Researcher: How can a nanobody cover exposed hydrophobic side chains on a helical surface while satisfying the charged and polar groups between them? That is the problem on this Phytophthora RXLR effector, a WY-domain protein.

The target is: MRKLSILLLFAAMSAASSMEHNTALRVGTIPSAAGANERQLTISASREERLAMPGLSTITELASTFSSTAQKAKLWLWLQMQTNPKDVFKALNLKQLRNTGTKLEKSPELLDWLRYTMAYRKMLGSPKFYQDGEIYLRLLKVAPERDLATFFQALYKIPDLKVVGENLQTAQYKLWRSMGMNPSNVADALGITKLLESGKIMSDPRYIVYFGYTEVWLGKLPLK

The starting nanobody is: QVQLQESGGGLVQAGGSLRLSCAASGNISRIILMGWYRQAPGKERELVASITSIGTTDYADSVKGRFTISRDNAKNTVYLQMNSLKPEDTAVYYCAALDALRTRGGGTDVSNIDYWGQGTQVTVSS

Structure prediction before any mutation:
């Protein structure tokens, strides 16, 4: 059931993205832009294609948010080349996080992948490209929903990723609502049902996520 | 499970005020909404005001601006401050709660309420 609902959501998002993505594909000749140093600024791509290309200073500004020093030069180059976030995900070996037990917010590579994906969307100039549902489905490759919920709450503490965390939590709520989940189903998914039955109140980000969803379920928190 | 104890009902003249209280006890950690419903003679029970566990309020149109629902988390008590009372506010007022682990239907429909208090009479004389 949940797998079918996730696939339907992804298909709808992909179809909308494809309709708008055709223009971005024609812009994909940017890789002739200068490398990491300023000497390349005057060697612009051939103008025969008349493609819209972001300036080097714009790409450098977007790349300045990356926290991983070891990855910064690669991420800058990939952004300049308009490398699809799915390929960056693979190149950063992020699927391996499932096997390490590392808290997701402690992975600089995962945080930089989120930053890369936001910079990629901004560079292509379309908010519909690589939407939050697509990001969420990719994140399911590295962690179960309860760990993703905790991860999104942790992003609130990271100033440049707070909005990303809010948007991904919204995507998780939309999925649960589309699957018809009631508060009991969400408590099970978050692994807090027995704690709720015991009457114990805990300081745990899963309670924040749970009560946020009860607002959605009660119709008190609209989702767009 | 959850027990709801109302207090504060009574007789009041039109234009007057009353404050209803509802103390919750038992497995209150799973309560996602508490509210006040009322039932006048010969009428169906209707929502008056509700408050969620995180403080989001809602009111029936007939009481907006006159009634205020609030919550004291330390006492697990919900209050209904009723001002500018009218004879048409005369009813039995019931405290209600939704249990996250029992609730199956949507929203605050009477049929979806998991716990009811015994009710307290409010009578507004002309």
């Amino acid at each position: 059931m949940r797998k079918l609902s996730i696939l339907l959501l992804f298909a709808a998002m992909s179809a909308a993205s494809s309709m708008e993505h055709n223009t971005a594909l024609r812009v994909g000749t940017i890789p002739s832009a200068a490398g990491a140093n300023e000497r390349q600024l005057t060697i612009s791509a051939s103008r025969e294609e008349r493609l819209a290309m972001p300036g080097l200073s714009t790409i450098t500004e977007l790349a300045s948010t990356f926290s991983s020093t070891a990855q910064k030069a690669k991420l800058w180059l990939w952004l300049q080349m308009q490398t699809n976030p799915k390929d960056v995900f693979k190149a950063l070996n992020l699927k391996q996080l499932r096997n390490t037990g590392t808290k997701l917010e402690k992975s600089p590579e995962l945080l930089d992948w989120l930053r890369y994906t936001m910079a990629y969307r901004k560079m292509l100039g379309s908010p519909k490209f690589y939407q939050d549902g697509e990001i969420y489905l990719r994140l399911l490759k590295v962690a179960p929903e309860r760990d993703l919920a905790t991860f999104f709450q942790a992003l609130y503490k990271i100033p440049d990723l707070k909005v990303v965390g809010e948007n991904l939590q919204t995507a998780q709520y939309k999925l649960w609502r589309s699957m018809g989940m009631n508060p009991s189903n969400v408590a099970d998914a978050l692994g807090i049902t027995k704690l709720l039955e015991s009457g114990k109140i805990m300081s745990d980000p899963r309670y924040i996520v749970y009560f946020g969803y009860t607002e959605v379920w009660l119709g008190k928190l609209p989702l767009k | 499970q959850v027990q709801l104890q109302e207090s504060g009902g009574g007789l009041v003249q039109a234009g007057g005020s009353l404050r209803l209280s509802c103390a919750a006890s038992g497995n209150i950690s799973r309560i996602i909404l508490m509210g006040w419903y009322r039932q006048a003679p010969g009428k169906e029970r209707e929502l008056v005001a509700s408050i969620t566990s995180i403080g989001t309020t809602d009111y029936a149109d007939s009481v907006k601006g006159r009634f205020t629902i609030s919550r004291d988390n330390a006492k697990n008590t919900v209050y209904l401050q009723m001002n500018s009372l009218k004879p048409e506010d005369t009813a039995v007022y019931y405290c209600a709660a939704l249990d996250a682990l029992r609730t199956r239907g949507g929203g605050t429909d009477v049929s979806n309420i998991d716990y009811w208090g015994q009710g307290t009479q409010v009578t507004v004389s002309s």

Modeller: The structures and outcomes here are a model's predictions, plausible but untested by experiment. Numbering runs sequentially along each chain, so residues above 126 always belong to the target. Every edit is to the nanobody, and each trial is compared with the baseline, the best design so far.

Researcher: The first trial is Leu98→Ile, in CDR3, where the leucine grazes the target's Leu218.

Modeller: Predicted affinity is higher, so Ile98 enters the baseline. It still only grazes Leu218, but Thr103 gains contact with Pro183, and Gly107 forms a backbone hydrogen bond with Trp217. The branched side chain may help by repositioning the loop.

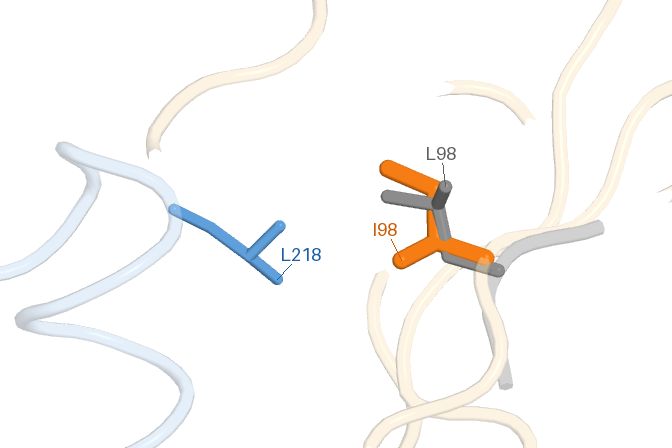
Leu98→Ile beside Leu218, with the old side chain gray, the new one orange and target residues blue. Each close-up shows one of several predicted models, with close polar atoms joined by dashes; only those that persist from model to model count as bonds in the text.

Researcher: What about Ile54→Leu, in CDR2? The isoleucine rests against Phe211 and Glu215.

Modeller: The modelled interaction gets weaker. Leucine keeps both partners, but Thr103 loses Pro183 and Trp217, and Gly107 loses its hydrogen bond. The local contacts don't explain that distant effect.

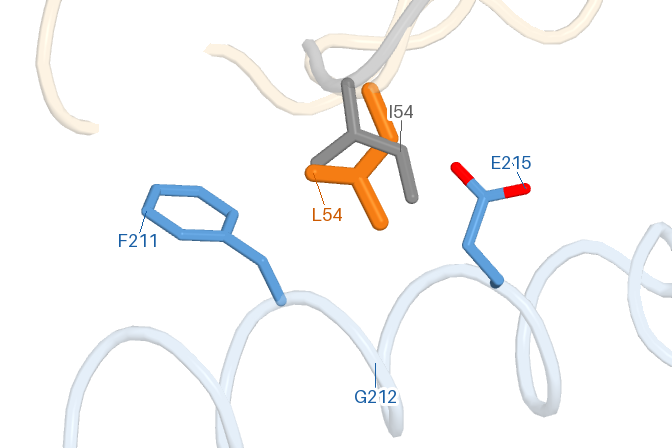
Ile54→Leu with the target's Phe211, Gly212 and Glu215.

Researcher: Take Asn27→Glu + Ile32→Phe + Ala100→Leu. In CDR1, Asn27 brushes Glu197, and Ile32 lies against Thr214 and Leu218. In CDR3, Ala100 lightly meets Pro183, Ser184 and Tyr210.

Modeller: That variant is far inferior by the score and cannot be placed reliably on the target. Crowding at 32 or 100, or charge repulsion from Glu197, could be responsible.

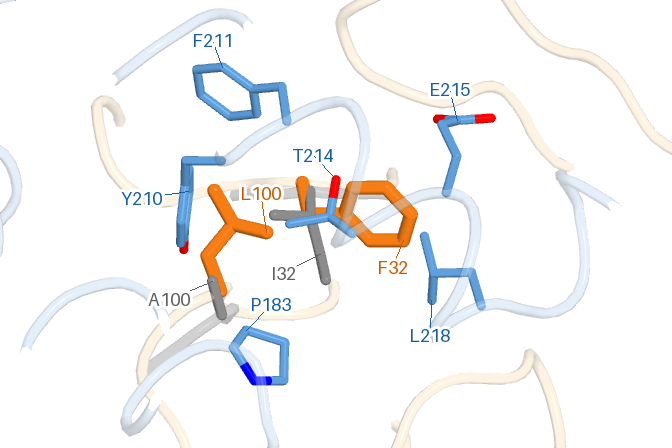
Ile32→Phe and Ala100→Leu laid onto the baseline pose, near Pro183, Tyr210, Thr214 and Leu218.

Researcher: And Ser29→Leu? This CDR1 serine hydrogen-bonds to the backbone of Leu196 and touches Gly199.

Modeller: It is predicted to bind more weakly. Leucine reaches Gly199, Lys200 and Ile201 but gives up the hydrogen bond, while Ile54 loses Phe211 and Thr103 loses Pro183. On this baseline, the added packing apparently doesn't repay those losses.

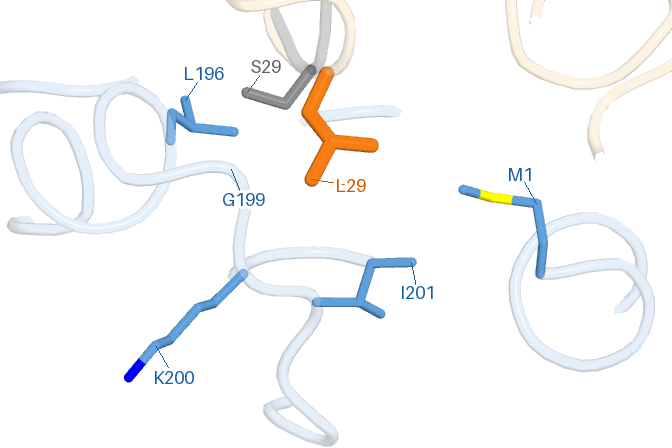
Ser29→Leu near Leu196, Gly199, Lys200 and Ile201, with the old binder laid onto the new pose.

Researcher: Next is Thr52→Glu + Ala100→Tyr + Leu101→His. Thr52, in CDR2, hydrogen-bonds to Glu215. Ala100 sits close to Ser184, and Leu101 touches Ser184 and Leu196.

Modeller: The modelled interface deteriorates sharply, leaving no trustworthy arrangement. Putting a carboxylate beside Glu215 and a large ring at 100 both look costly, though the edits can't be separated.

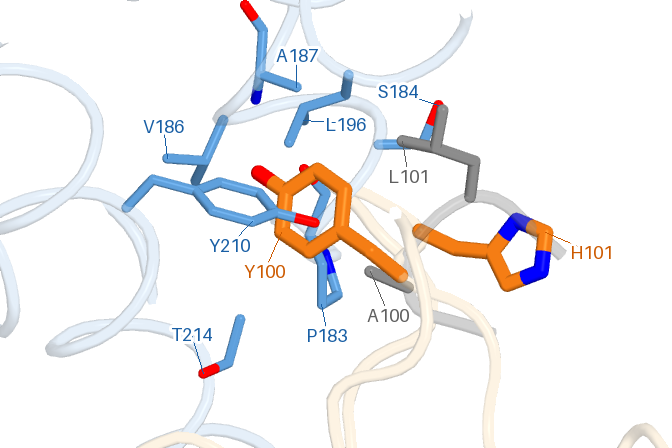
Ala100→Tyr and Leu101→His laid onto the baseline pose, near Pro183, Ser184, Leu196 and Tyr210.

Researcher: How does Leu33→Phe + Ile98→Arg + Gly105→Phe fare? Leu33 leans on Leu218, Ile98 skims it, and the backbone of Gly105 hydrogen-bonds to Trp217.

Modeller: Predicted affinity is much lower, and again the binder's position is uncertain. All three side chains grow, so they may overfill the space around Trp217 and Leu218.

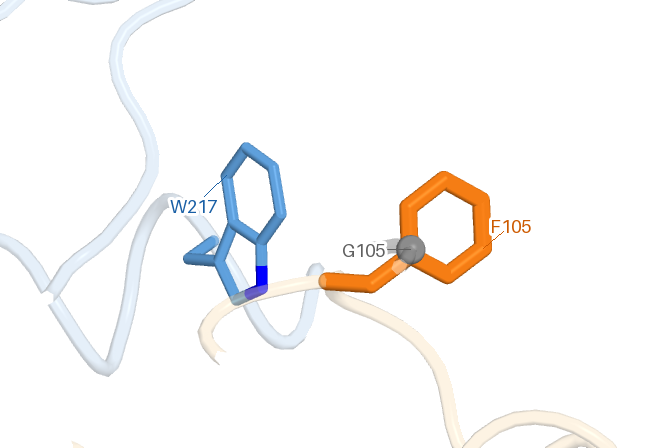
Gly105→Phe laid onto the baseline pose beside Trp217.

Researcher: Consider Ser29→Leu + Ala100→Gly + Gly106→Arg. Ser29 bonds to the Leu196 backbone, Ala100 brushes Pro183, Ser184 and Tyr210, and Gly106 just reaches Trp217.

Modeller: This is predicted to bind much more tightly, and all three edits join the baseline. Gly100 makes a backbone-to-backbone hydrogen bond with Ser184, and Arg106 lies against Trp217. Leu29 covers Gly199, Lys200 and Ile201, Asn27 takes over bonding to Leu196, and Leu101 leaves Ser184. Since Leu29 alone was unfavorable, the gain presumably needs one or both CDR3 edits.

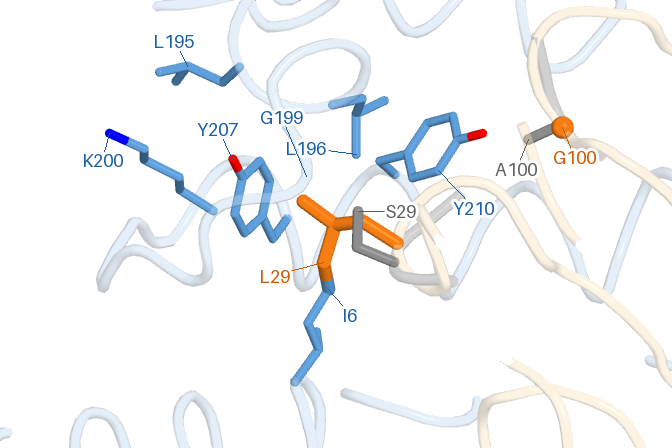
Ser29→Leu and Ala100→Gly near Leu196, Gly199, Lys200 and Tyr210, with the old binder laid onto the new pose.

Researcher: What does Gly100→Ile do, given the glycine's backbone bond to Ser184?

Modeller: The modelled interaction gets far weaker, with no dependable binding geometry. This single edit suggests that a bulky side chain keeps the loop from approaching Ser184, which also fits the leucine and tyrosine variants.

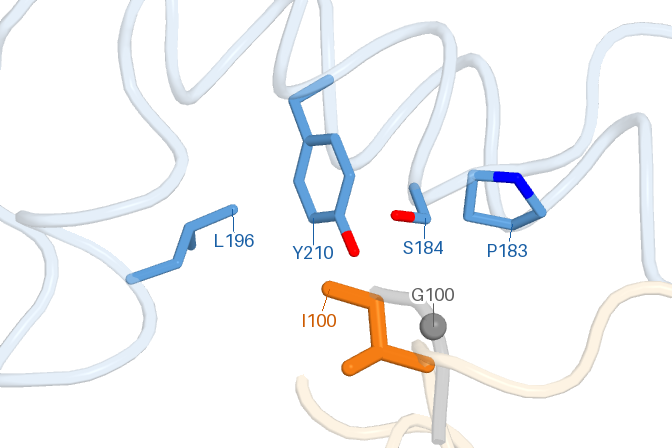
Gly100→Ile among Pro183, Ser184, Leu196 and Tyr210.

Researcher: Now Ile54→Leu on this baseline, with the isoleucine still against Phe211 and Glu215.

Modeller: Predicted affinity is essentially unchanged, and the baseline keeps Ile54. Leucine touches the same partners, so its earlier penalty seems to depend on the rest of the binder.

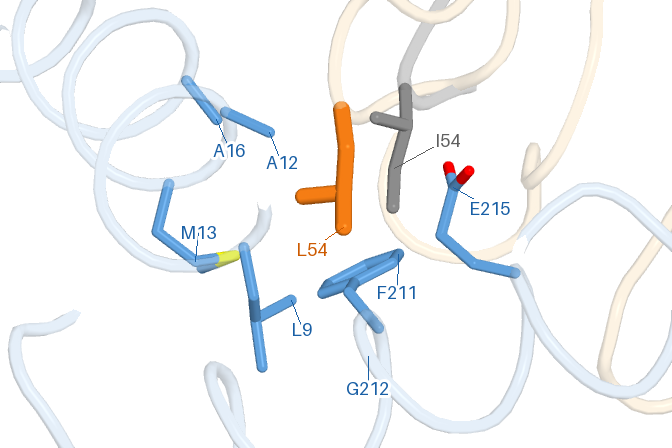
Ile54→Leu beside Phe211, Gly212 and Glu215.

Researcher: Then Asn27→Leu + Leu29→Thr + Ile31→Val, all in CDR1. Asn27 bonds to the backbones of Leu196 and Glu197, Leu29 covers Gly199, Lys200 and Ile201, and Ile31 grazes Phe211.

Modeller: The variant is inferior by the score. Leu27 only brushes Glu197, and Val31 makes no lasting contact. Thr29 bonds to Leu196 but drops Lys200. Thr52 gains Leu218, and Leu101 trades Glu197 for Ser184. Losing the asparagine's hydrogen bonds is one plausible cost.

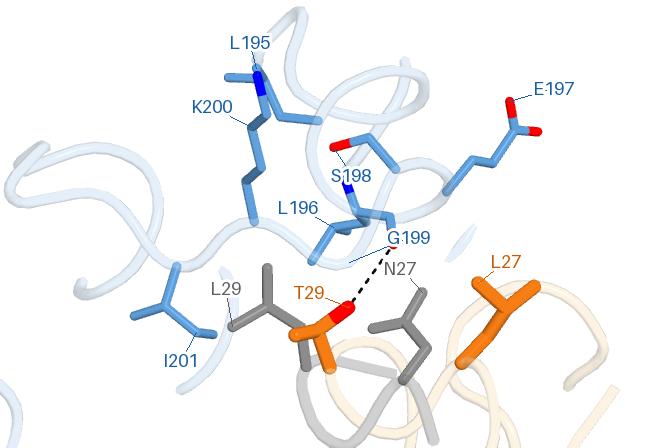
Leu29→Thr and Asn27→Leu along the target stretch from Leu195 to Ile201.

Researcher: What of Ile54→Phe + Thr103→Gly + Arg106→Leu? Ile54 touches Phe211 and Glu215, Thr103 skims Asn182 and Ser184, and Arg106 rests on Trp217.

Modeller: It is predicted to bind far more weakly. Yet Phe54 adds Gly212, Leu106 adds Leu218 and Ile32 gains Tyr210, while Gly103 retains only a slight touch on Asn182. These contacts don't explain so large a drop.

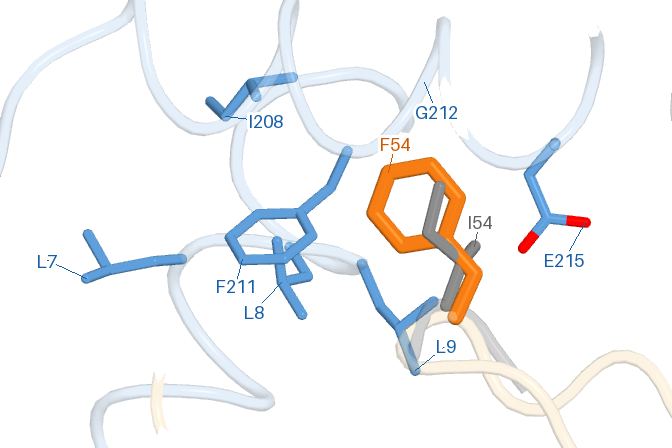
Ile54→Phe near Ile208, Phe211, Gly212 and Glu215.

Researcher: Take Asn27→Glu + Ile31→Phe + Arg106→Tyr. Asn27 has its bonds to Leu196 and Glu197, Ile31 is at the edge of Phe211, and Arg106 is on Trp217.

Modeller: The modelled interface deteriorates greatly. Glu27 merely touches Gly199, Phe31 finds no stable partner, and Leu101 loses Glu197, although Tyr106 meets Arg177 and Trp217, and Thr108 gains Leu218. Glutamate cannot donate hydrogen bonds as asparagine does, which may contribute.

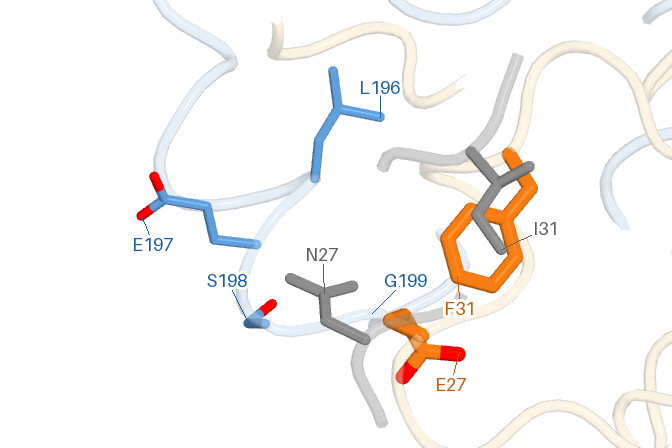
Asn27→Glu and Ile31→Phe with the target's Leu196, Glu197, Ser198 and Gly199.

Researcher: And Ile54→Leu + Gly107→Arg + Asp114→Ser? Ile54 meets Phe211 and Glu215. In CDR3, Gly107 brushes Trp217 and Leu218, while Asp114 has no regular partner.

Modeller: The modelled interface improves, and the baseline takes all three. Leu54 keeps the same partners, Arg107 only grazes Trp217, and Ser114 stays out of contact. Elsewhere, Ile32 gains Pro183, Tyr210 and Trp217, while Arg106 stops packing against Trp217. Leu54 alone was neutral on this baseline, so the CDR3 edits probably contribute, perhaps by reseating the loops.

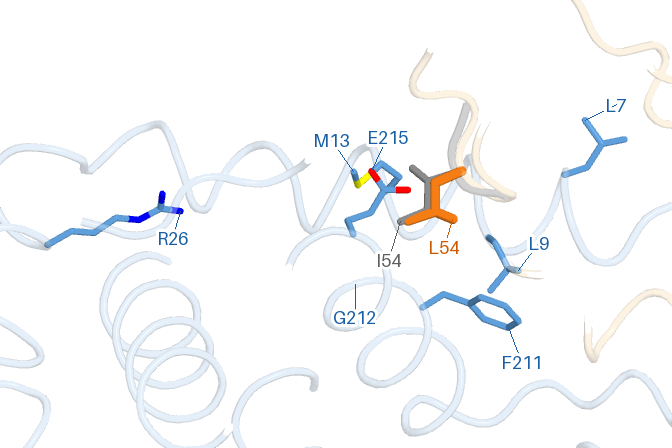
Ile54→Leu with Phe211, Gly212 and Glu215 among the surrounding target residues.

Researcher: Consider Leu29→Ser + Gly100→Ala + Arg102→Lys. Leu29 now nestles against Leu196, Gly199, Tyr207 and Phe211. Gly100 and Arg102 both bond to Ser184 through their backbones.

Modeller: Predicted affinity is far lower. Ser29 keeps only Gly199. Ala100 touches Tyr210 and retains a bond to Ser184, but not the backbone-to-backbone one, and Lys102 hardly reaches Ser184. Arg30 gains Leu196, but Asn27 loses its bond there, and Ile32 loses Pro183 and Tyr210. Both loops appear to loosen.

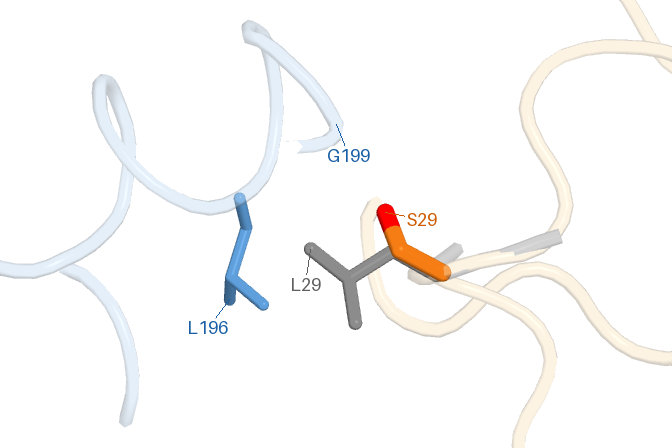
Leu29→Ser near Leu196 and Gly199, with the old binder laid onto the new pose.

Researcher: What about Leu29→Ile + Ser50→Arg + Leu101→Gly? Leu29 sits in that same hydrophobic patch, and Ser50, in CDR2, grazes Lys220. Leu101 lies against Thr193, Leu196 and Glu197, with its backbone bonded to Ser184.

Modeller: The modelled interaction gets much weaker. The binder shifts, leaving Ile29 on Leu196 and Glu197, and Arg50 brings positive charge near Lys220. Gly101 bonds to Asn182 and Ser184, and Thr103 to Trp217, but Asn27 loses its bonds and Ile32 loses Tyr210. Repulsion and lost packing may both matter.

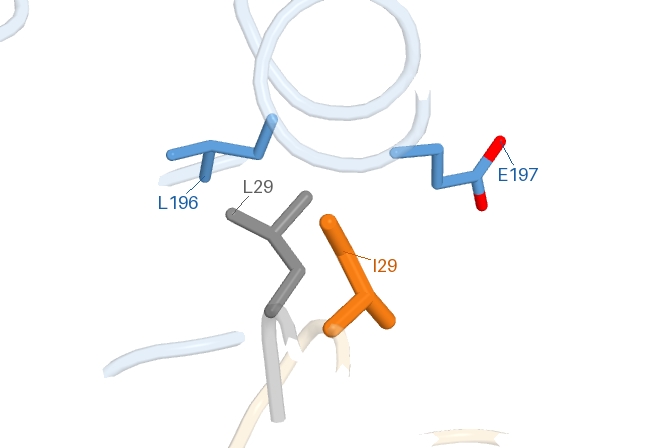
Leu29→Ile near Leu196 and Glu197, with the old binder laid onto the new pose.

Researcher: And Thr52→Asn? The threonine hydrogen-bonds to Glu215 and nestles against both it and Leu218.

Modeller: This one is predicted to bind more weakly. Asn52 makes only glancing contact with either residue, Ile32 loses Tyr210 and Phe211, and Ser53 loses Phe211. Threonine's compact pairing of a hydroxyl and a methyl seems to suit this partly polar spot.

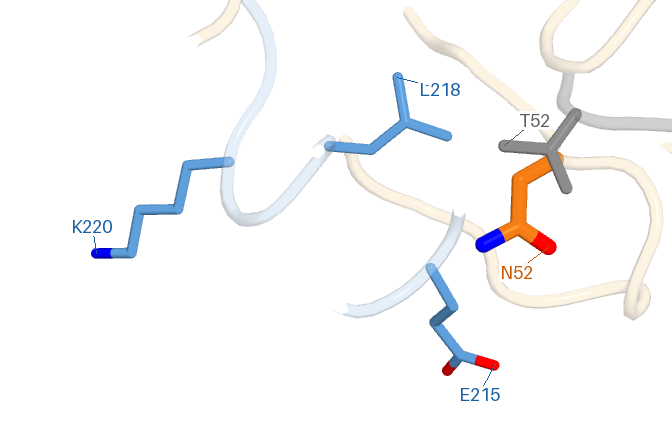
Thr52→Asn beside Glu215, Leu218 and Lys220.

Researcher: Which design comes out best overall?

Modeller: The one carrying Ser29→Leu + Ile54→Leu + Leu98→Ile + Ala100→Gly + Gly106→Arg + Gly107→Arg + Asp114→Ser. It is far superior to the start by the score, and its interface is modelled with confidence.

Its sequence is: QVQLQESGGGLVQAGGSLRLSCAASGNILRIILMGWYRQAPGKERELVASITSLGTTDYADSVKGRFTISRDNAKNTVYLQMNSLKPEDTAVYYCAAIDGLRTRGRRTDVSNISYWGQGTQVTVSS

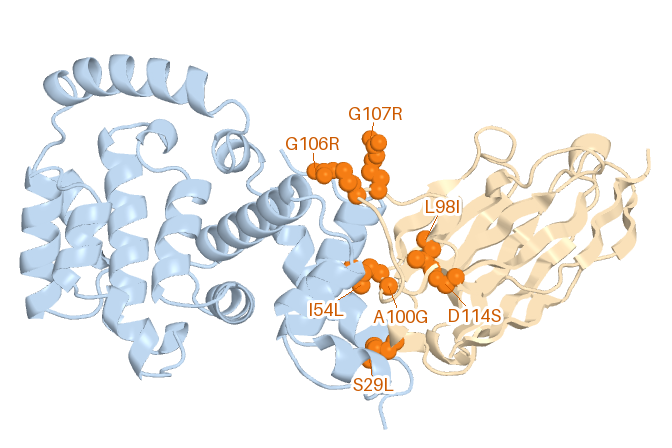
The final complex, with the target pale blue, the binder pale orange and side chains that differ from the start as orange spheres.

Researcher: What does this target want from a binder?

Modeller: The predictions favor aliphatic side chains on its hydrophobic patches: Ile32 across Pro183, Tyr210, Phe211, Thr214, Trp217 and Leu218, Leu33 on Leu218, leucine or isoleucine at 54 on Phe211, and Leu101 on Leu196. Leu29 suits the patch around Tyr207, but appears only in improved designs that also carry Gly100 and Arg106.

Polar partners complete the modelled interface. Asn27 bonds to the backbones of Leu196 and Glu197, Thr52 and Thr56 bond to Glu215, and Asp58 forms a salt bridge with Lys220. In CDR3, glycine at 100 seems to let residues 100 to 103 approach and bond to Ser184, while the backbones of Gly105 and Arg106 engage Trp217.

The predictions argue most directly against bulk at 100 and asparagine at 52. Less certainly, because those edits came in groups, they disfavor new aromatic rings, replacing Asn27, and placing like charges beside Glu197, Glu215 or Lys220.